# Minibinder variants against sulfopyruvate decarboxylase subunit alpha

The starting design was a 72-residue minibinder that laid two helices across a mostly helical patch of its target, the alpha subunit of sulfopyruvate decarboxylase from Actinomycetota.

Target sequence: MAGSNAYTDAAVAGVLDWEPELLVHVPSSHAAPLIRAFEQAGTPSVLANREEEAVGIAGGAALAGRRALIVMQDNGFGNALTALTTFAKAYHVGLPVLANTRGGLGEYNAMIHEFSAAVPALLTAAGIHHTPLGPHVSPEAWRVTTRDLCRTAAMTRRPMVALLDLLHPAIELRPEEAAR

Starting binder: MILLKFTDLETGEEKIYSASLIEGGFIRAYKIFDPSLTDEQAEEKIKEEFRKHLEKAKENGLTPDVDVEVID

Folding the sequences together gives this model.
Amino acid sequence: MAGSNAYTDAAVAGVLDWEPELLVHVPSSHAAPLIRAFEQAGTPSVLANREEEAVGIAGGAALAGRRALIVMQDNGFGNALTALTTFAKAYHVGLPVLANTRGGLGEYNAMIHEFSAAVPALLTAAGIHHTPLGPHVSPEAWRVTTRDLCRTAAMTRRPMVALLDLLHPAIELRPEEAAR
Amino acid sequence: MILLKFTDLETGEEKIYSASLIEGGFIRAYKIFDPSLTDEQAEEKIKEEFRKHLEKAKENGLTPDVDVEVID
Repeated sequence: MAGSNAYTDAAVAGVLDWEPELLVHVPSSHAAPLIRAFEQAGTPSVLANREEEAVGIAGGAALAGRRALIVMQDNGFGNALTALTTFAKAYHVGLPVLANTRGGLGEYNAMIHEFSAAVPALLTAAGIHHTPLGPHVSPEAWRVTTRDLCRTAAMTRRPMVALLDLLHPAIELRPEEAAR
Repeated sequence: MILLKFTDLETGEEKIYSASLIEGGFIRAYKIFDPSLTDEQAEEKIKEEFRKHLEKAKENGLTPDVDVEVID
């Protein structure tokens, strides 16, 4: 698939092991390969205008007994945290979230740095489980982690977040660089 | 509008909370899975599913110190 790599493929495979019935996403060019892969696998998808709406759509699906995944950018937690806490946590709604990270070394957009850097601390303060996925673990670990994130969120009826470092140079080049 | 009443089981204190922040998203979700629903029909299904969800959470011990009910 054009624009994908072993890590992106593994993250998608992990979620597909859970058999999602709905993908709810907010536009992000960096997550586009993930979105395309879910759509090509036949997962129905819906574009949300803002992250709080994505929580509402996925949350409504979850209340109806459907498996819904949210995909968004990490700085989107600025729009999503109120809904994730006052609705999903408060009413025990299982909502897995894949969030592509920004603001790391090499980040070219100055406006992104401050808030994205704060996201892990904000999630911790909100009591929202989150785990990073980056070049420090294998693609197979990405698959197992995304699968188990979705399963655990549903089982324990809470929001749970995987923070995916999709733009890290080692991830984009690592499979091909290692082969060369 | 969806209103939720929380009752603290130790003190008896009540607080009413609105779910209006995300209600539009709920309506969209229900109409995705059943496009024949009107907004009014979707809203009634949301209320019913909220009640079922909260009852299940209570049965599983997830709200042991409070009671929660959906009110109009």

All structures and binding effects described here were predicted by computer, and none was measured at the bench.

The binder's first helix covered target Gly56, Gly59 and Gly60, where the lack of side chains left the backbone accessible, and binder Arg28 formed a salt bridge with target Glu53. On the second helix, Phe50 sat against target Leu63, Phe87 and Tyr91. The binder's first strand also reached Tyr91, and a loop met the neighboring His92. Each mutant was compared with the parent sequence, meaning the best design up to that point.

## The first helix and the rim near target His92 and Arg157

G25M/T63H changed two binder residues with only glancing contacts: Gly25 lay near target Glu53, Gly56 and Ile57, and Thr63 near His92. The calculation strongly disfavored the pair, and no reliable pose emerged. Methionine may have lacked room where glycine let the helices approach closely, but the two mutations were not separated.

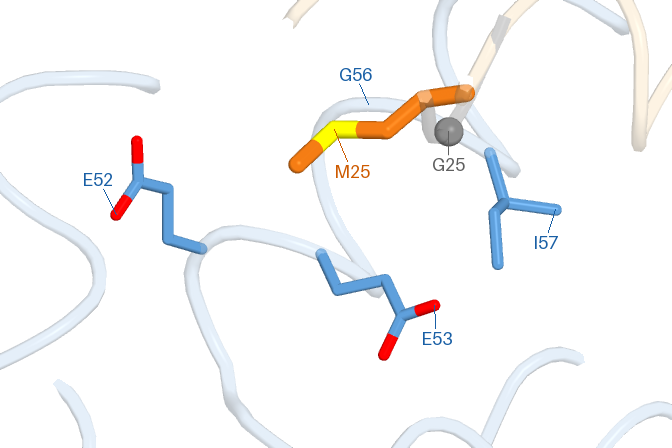
G25M beside target Glu52, Glu53, Gly56 and Ile57, with the old side chain in gray, the new one in orange and target residues in blue. Here and below, any dashes link polar atoms that lie close in one sampled model; the description keeps to bonds found in a majority of the models.

In F33Y/L62T, the original Phe33 had rested against target Leu22, Ala61 and Arg66, while Leu62 had met His92 through packing and a backbone hydrogen bond. This mutant was inferior by the score and could not be placed with confidence. Burying a tyrosine hydroxyl, or losing leucine's nonpolar surface, could have been responsible.

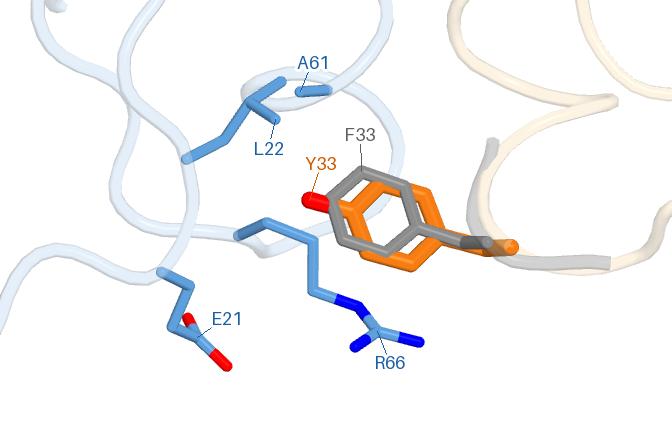
F33Y among target Glu21, Leu22, Ala61 and Arg66.

K56Q replaced a second-helix lysine that lay against target Arg157. The score was essentially unmoved. Glutamine made a hydrogen bond to the arginine, apparently worth little at this edge of the site.

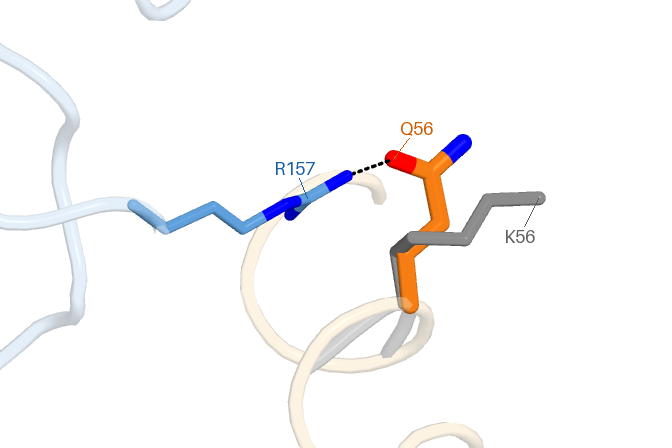
K56Q next to target Arg157.

K56D reversed the charge of the same lysine beside Arg157. The calculation showed no real preference, although aspartate formed a salt bridge. Exposed ion pairs compete with water, which may explain why positive, neutral and negative side chains fared alike.

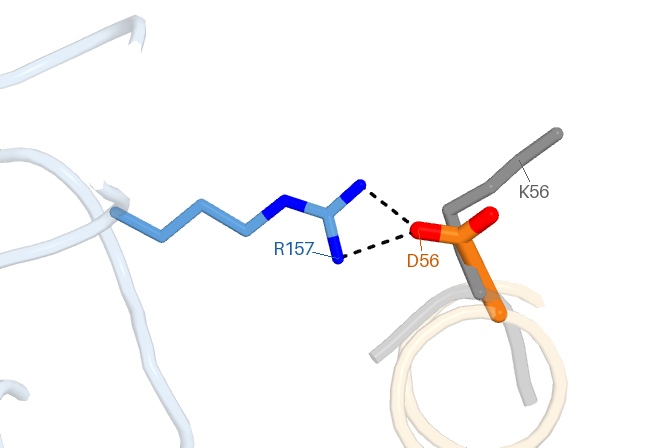
K56D next to target Arg157.

F33L/T63N removed the binder's ring from target Leu22, Ala61 and Arg66 and changed the threonine that grazed His92. It was disfavored by the calculation, so the starting design remained the parent sequence. No dependable pose was available to inspect. Leucine may have filled the ring's space poorly, though Asn63 could also have contributed.

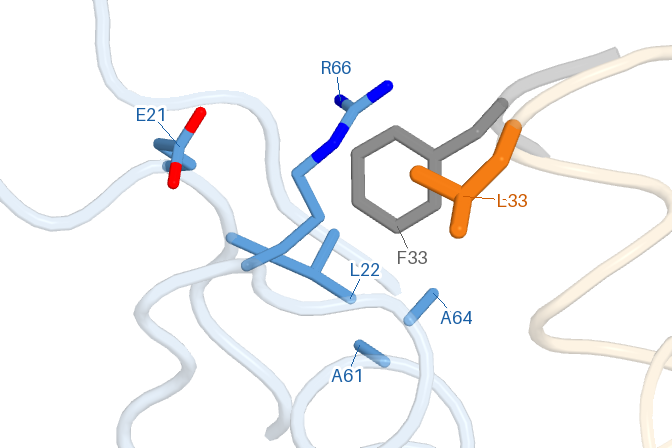
F33L with target Leu22, Ala61, Ala64 and Arg66.

## The center, around target Gly56 and Phe87

I22V/Y30M altered two first-helix residues: Ile22, which touched target Gly56 and Phe87, and Tyr30, which covered Gly60 and Ala64. The mutant was far superior by the score and became the parent sequence. Val22 kept both contacts, while Met30 kept only Ala64. On the second helix, binder Ile46 now reached target Gly60 and Leu63, Glu49 reached Ala64, and Lys56 left Arg157. Less bulk plausibly let that helix settle closer, but neither mutation could be credited alone.

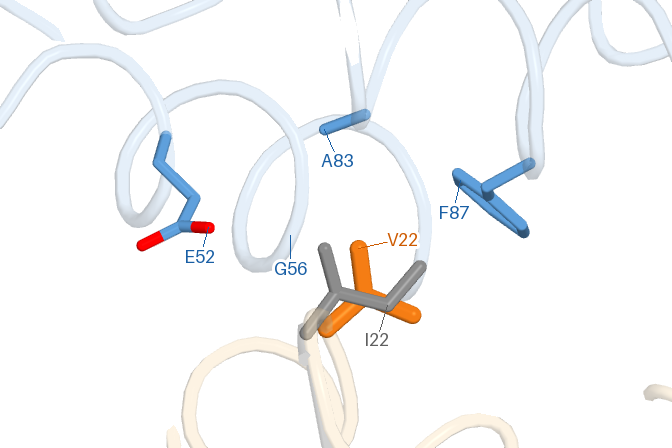
I22V amid target Glu52, Gly56, Ala83 and Phe87.

V22S put a small polar side chain where valine had contacted target Gly56 and Phe87. The calculation disfavored it. Serine hydrogen-bonded to target Glu52, including its backbone, but gave up valine's contacts, and binder Leu21 lost Thr82 and Ala83. Although binder Ser20 and Phe50 picked up contact with Phe87, the new interactions probably did not repay the lost nonpolar packing.

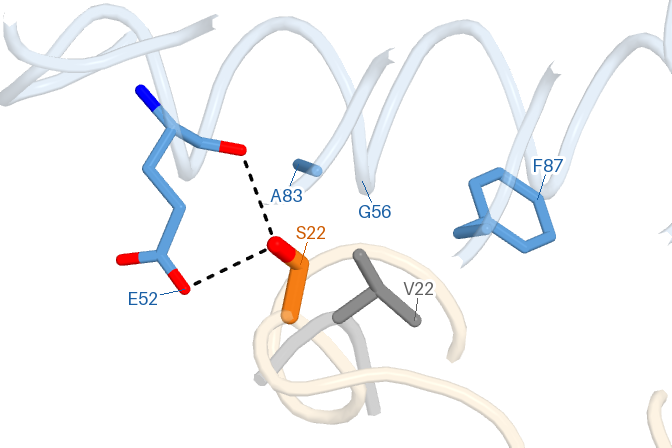
V22S amid target Glu52, Gly56, Ala83 and Phe87.

F26L exchanged a binder ring that had spread over target Gly56, Gly59, Gly60, Leu63 and Phe87. This mutation was favored by the calculation and carried forward. Leu26 packed only against Phe87, but its backbone now hydrogen-bonded to that of Gly56. Binder Phe50 also gained contact with Phe87, while Arg28 lost its packing against Glu53. The smaller side chain probably allowed a closer backbone approach, which mattered more than touching many residues.

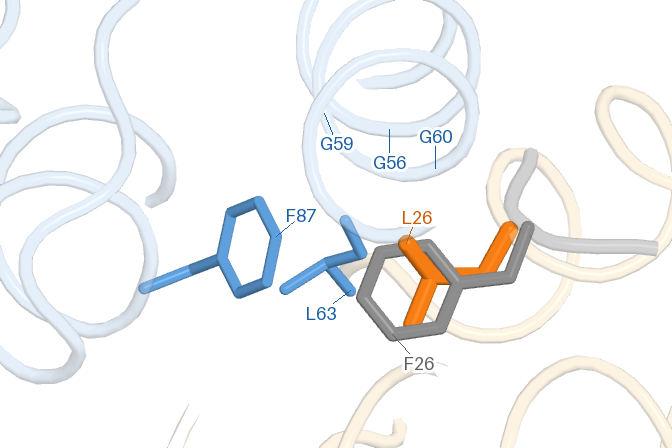
F26L over target Gly56, Gly59, Gly60, Leu63 and Phe87.

F50L made the same substitution on the second helix, where the ring met target Leu63, Phe87 and Tyr91. By the score, it was far inferior. Leucine retained Leu63 and Tyr91 but missed Phe87, and binder Ile46 lost Gly60 as Met30 and Glu49 picked up nearby contacts. This position seemed to need the ring's reach to span both target aromatics.

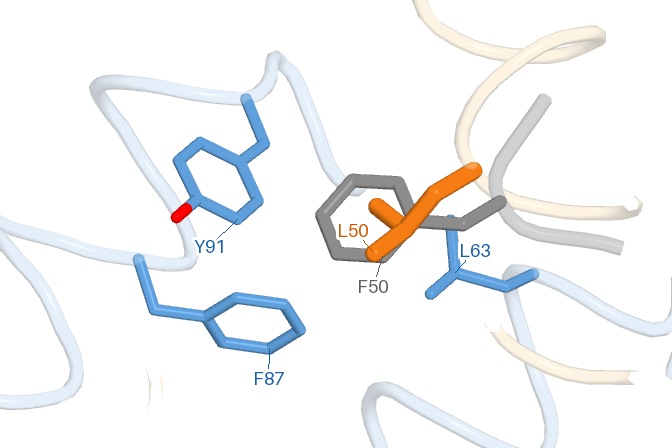
F50L facing target Leu63, Phe87 and Tyr91.

## The flanking loops, strand and helix ends

L62M changed the binder loop residue that, in this parent sequence, touched target His92 and Arg157. The calculation was indifferent. Methionine preserved both contacts and the backbone hydrogen bond to His92, suggesting that either nonpolar chain served.

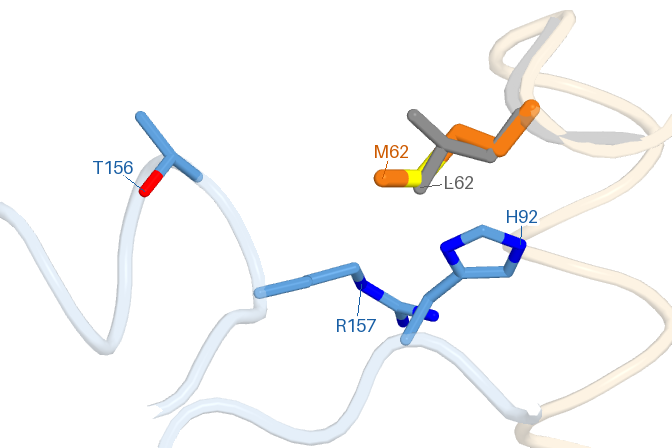
L62M near target His92, Thr156 and Arg157.

I32V shortened a first-helix side chain that rested on target Val46. The mutant scored about level with the parent sequence. Valine still reached Val46, so the extra carbon appeared dispensable.

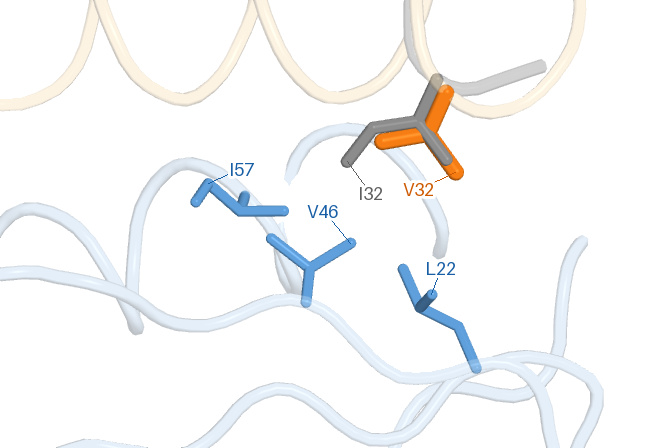
I32V near target Leu22, Val46 and Ile57.

L21M replaced the binder loop leucine lying against target Thr82 and Ala83. It was neither favored nor disfavored, and the parent sequence kept leucine. Methionine held those contacts and added Glu52, a gain perhaps offset by the cost of ordering a more flexible chain.

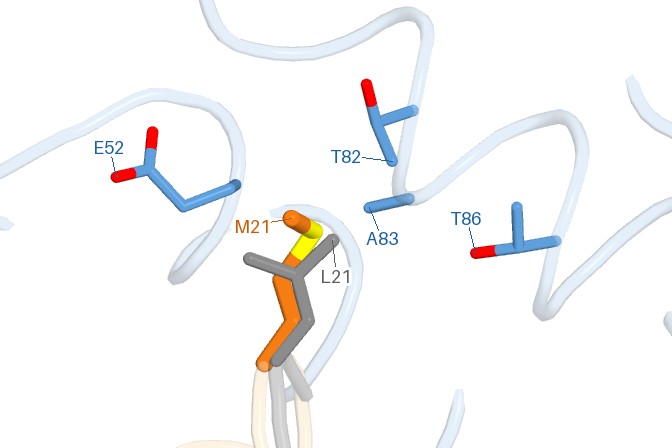
L21M alongside target Glu52, Thr82, Ala83 and Thr86.

L4Y/V22L enlarged binder Leu4, which touched target Tyr91, and Val22, then in contact with Gly56, Ala83 and Phe87. The pair was heavily disfavored by the calculation. Tyr4 found no lasting partner, and binder Phe6 also lost Tyr91. Leu22 kept Phe87 but otherwise engaged Glu52 and Val55, while its neighbor Leu21 came off Thr82 and Ala83. Added bulk may have disturbed the strand, the start of the helix, or both.

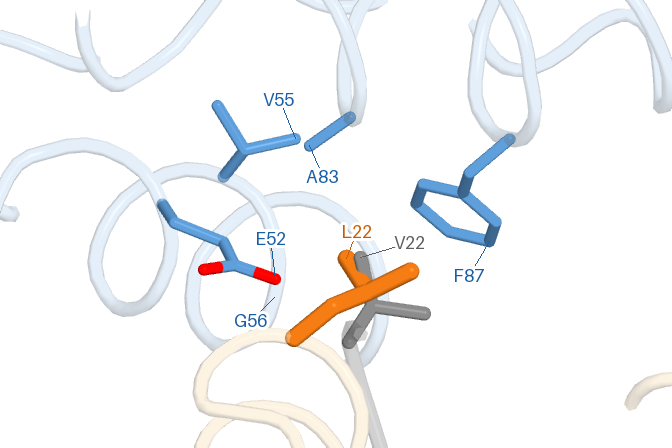
V22L among target Glu52, Val55, Gly56, Ala83 and Phe87.

T63F placed a ring at the binder loop position where threonine only brushed target His92. Superior by the score, it became the new parent sequence. Phe63 lay against both Tyr91 and His92, probably extending the aromatic cluster over surface that threonine was too short to cover. The earlier histidine and asparagine at this position had come with other mutations, so their own effects remained unknown.

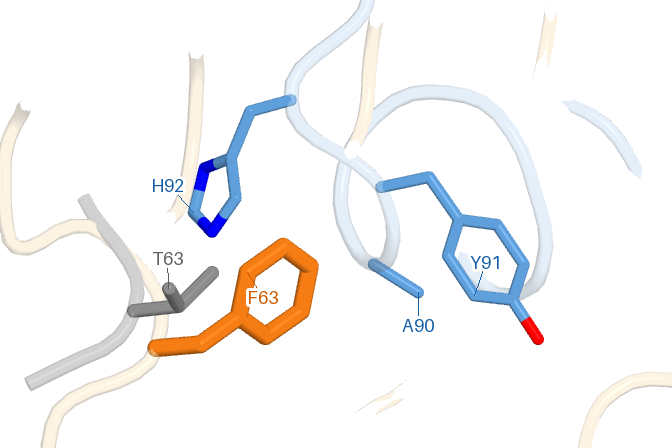
T63F beside target Ala90, Tyr91 and His92.

## The first helix and the patch at target Leu22

L26N/F33K introduced polar side chains at binder Leu26, which had engaged target Gly56 and Phe87, and at Phe33, which had contacted Leu22, Ala61 and Arg66. The result was far inferior by the score. The binder shifted, and neither new residue held a consistent target contact. Losing two nonpolar anchors was the likely cause, possibly compounded by repulsion between lysine and Arg66.

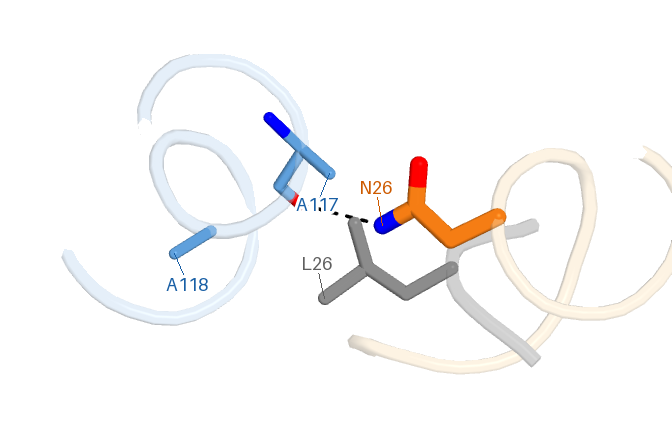
L26N, with the old binder laid onto the new pose and target Ala117 and Ala118 drawn.

I32V was tried again in the updated parent sequence, where the isoleucine touched target Leu22 as well as Val46. The calculation rated the two about equally, and isoleucine stayed. Valine kept only Val46, implying that the Leu22 contact from this position contributed little.

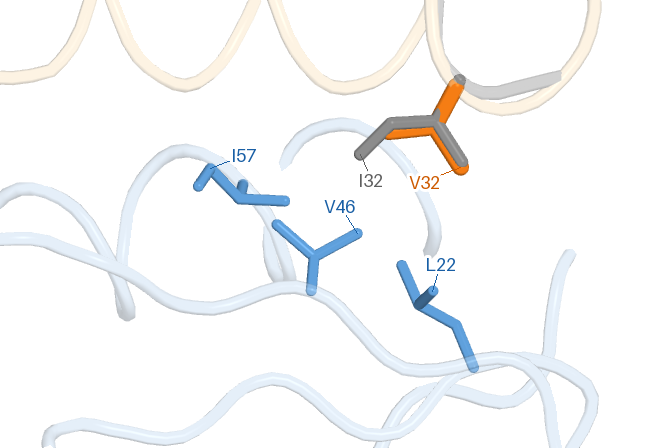
I32V with target Leu22, Val46 and Ile57.

F33W/E49H enlarged the binder ring facing target Leu22, Ala61 and Arg66 and replaced the glutamate against Ala64. The score hardly changed, and the mutant was not adopted. Tryptophan kept the ring's partners, His49 touched Leu63 as well as Ala64, and binder Arg28 regained packing against Glu53. The site apparently had room for a larger aromatic, although opposing effects of the two mutations could not be excluded.

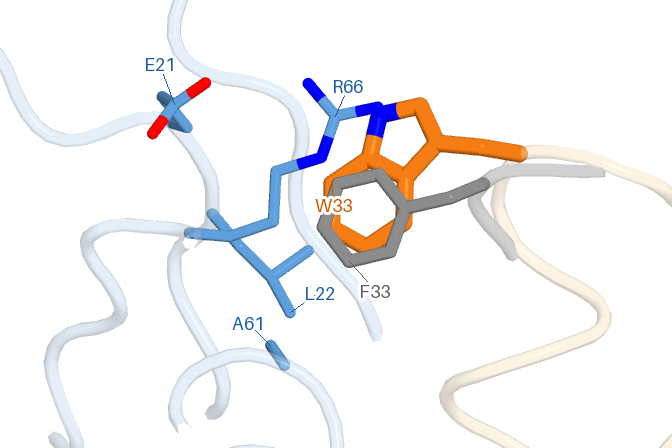
F33W among target Glu21, Leu22, Ala61 and Arg66.

## The interface as a whole

The best design carried I22V/F26L/Y30M/T63F. It was far superior to the start by the score, and its interface was predicted with confidence.

Final binder: MILLKFTDLETGEEKIYSASLVEGGLIRAMKIFDPSLTDEQAEEKIKEEFRKHLEKAKENGLFPDVDVEVID

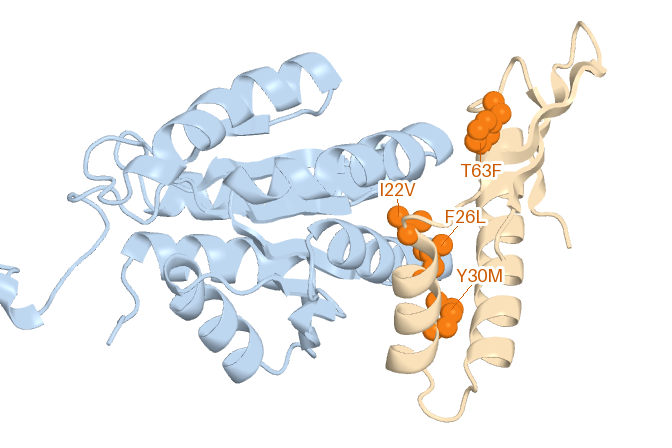
The final complex, with the target in pale blue, the binder in pale orange and the side chains that differ from the start as orange spheres.

The predictions favored modest nonpolar side chains over the target's glycine-rich helix: valine at binder position 22, introduced together with methionine at 30, and leucine at 26, alongside the small Gly25 and Ala29. They favored phenylalanine where more reach was useful, at 50 against target Phe87 and Tyr91 and at 63 against Tyr91 and His92. At 33, phenylalanine was retained and tryptophan appeared tolerable. Binder Arg28 and His53 supplied hydrogen bonds to the target backbone, and Arg28 a salt bridge to Glu53, though neither was mutated.

Conservative swaps at binder positions 21, 32 and 62, and charge changes at 56, made little predicted difference. The clearest things to avoid were serine at 22 and leucine in place of the ring at 50. With less certainty, because the mutations came in pairs, the predictions also argued against added bulk at 4, 22 and 25, a polar residue at 26, and tyrosine, leucine or lysine at 33.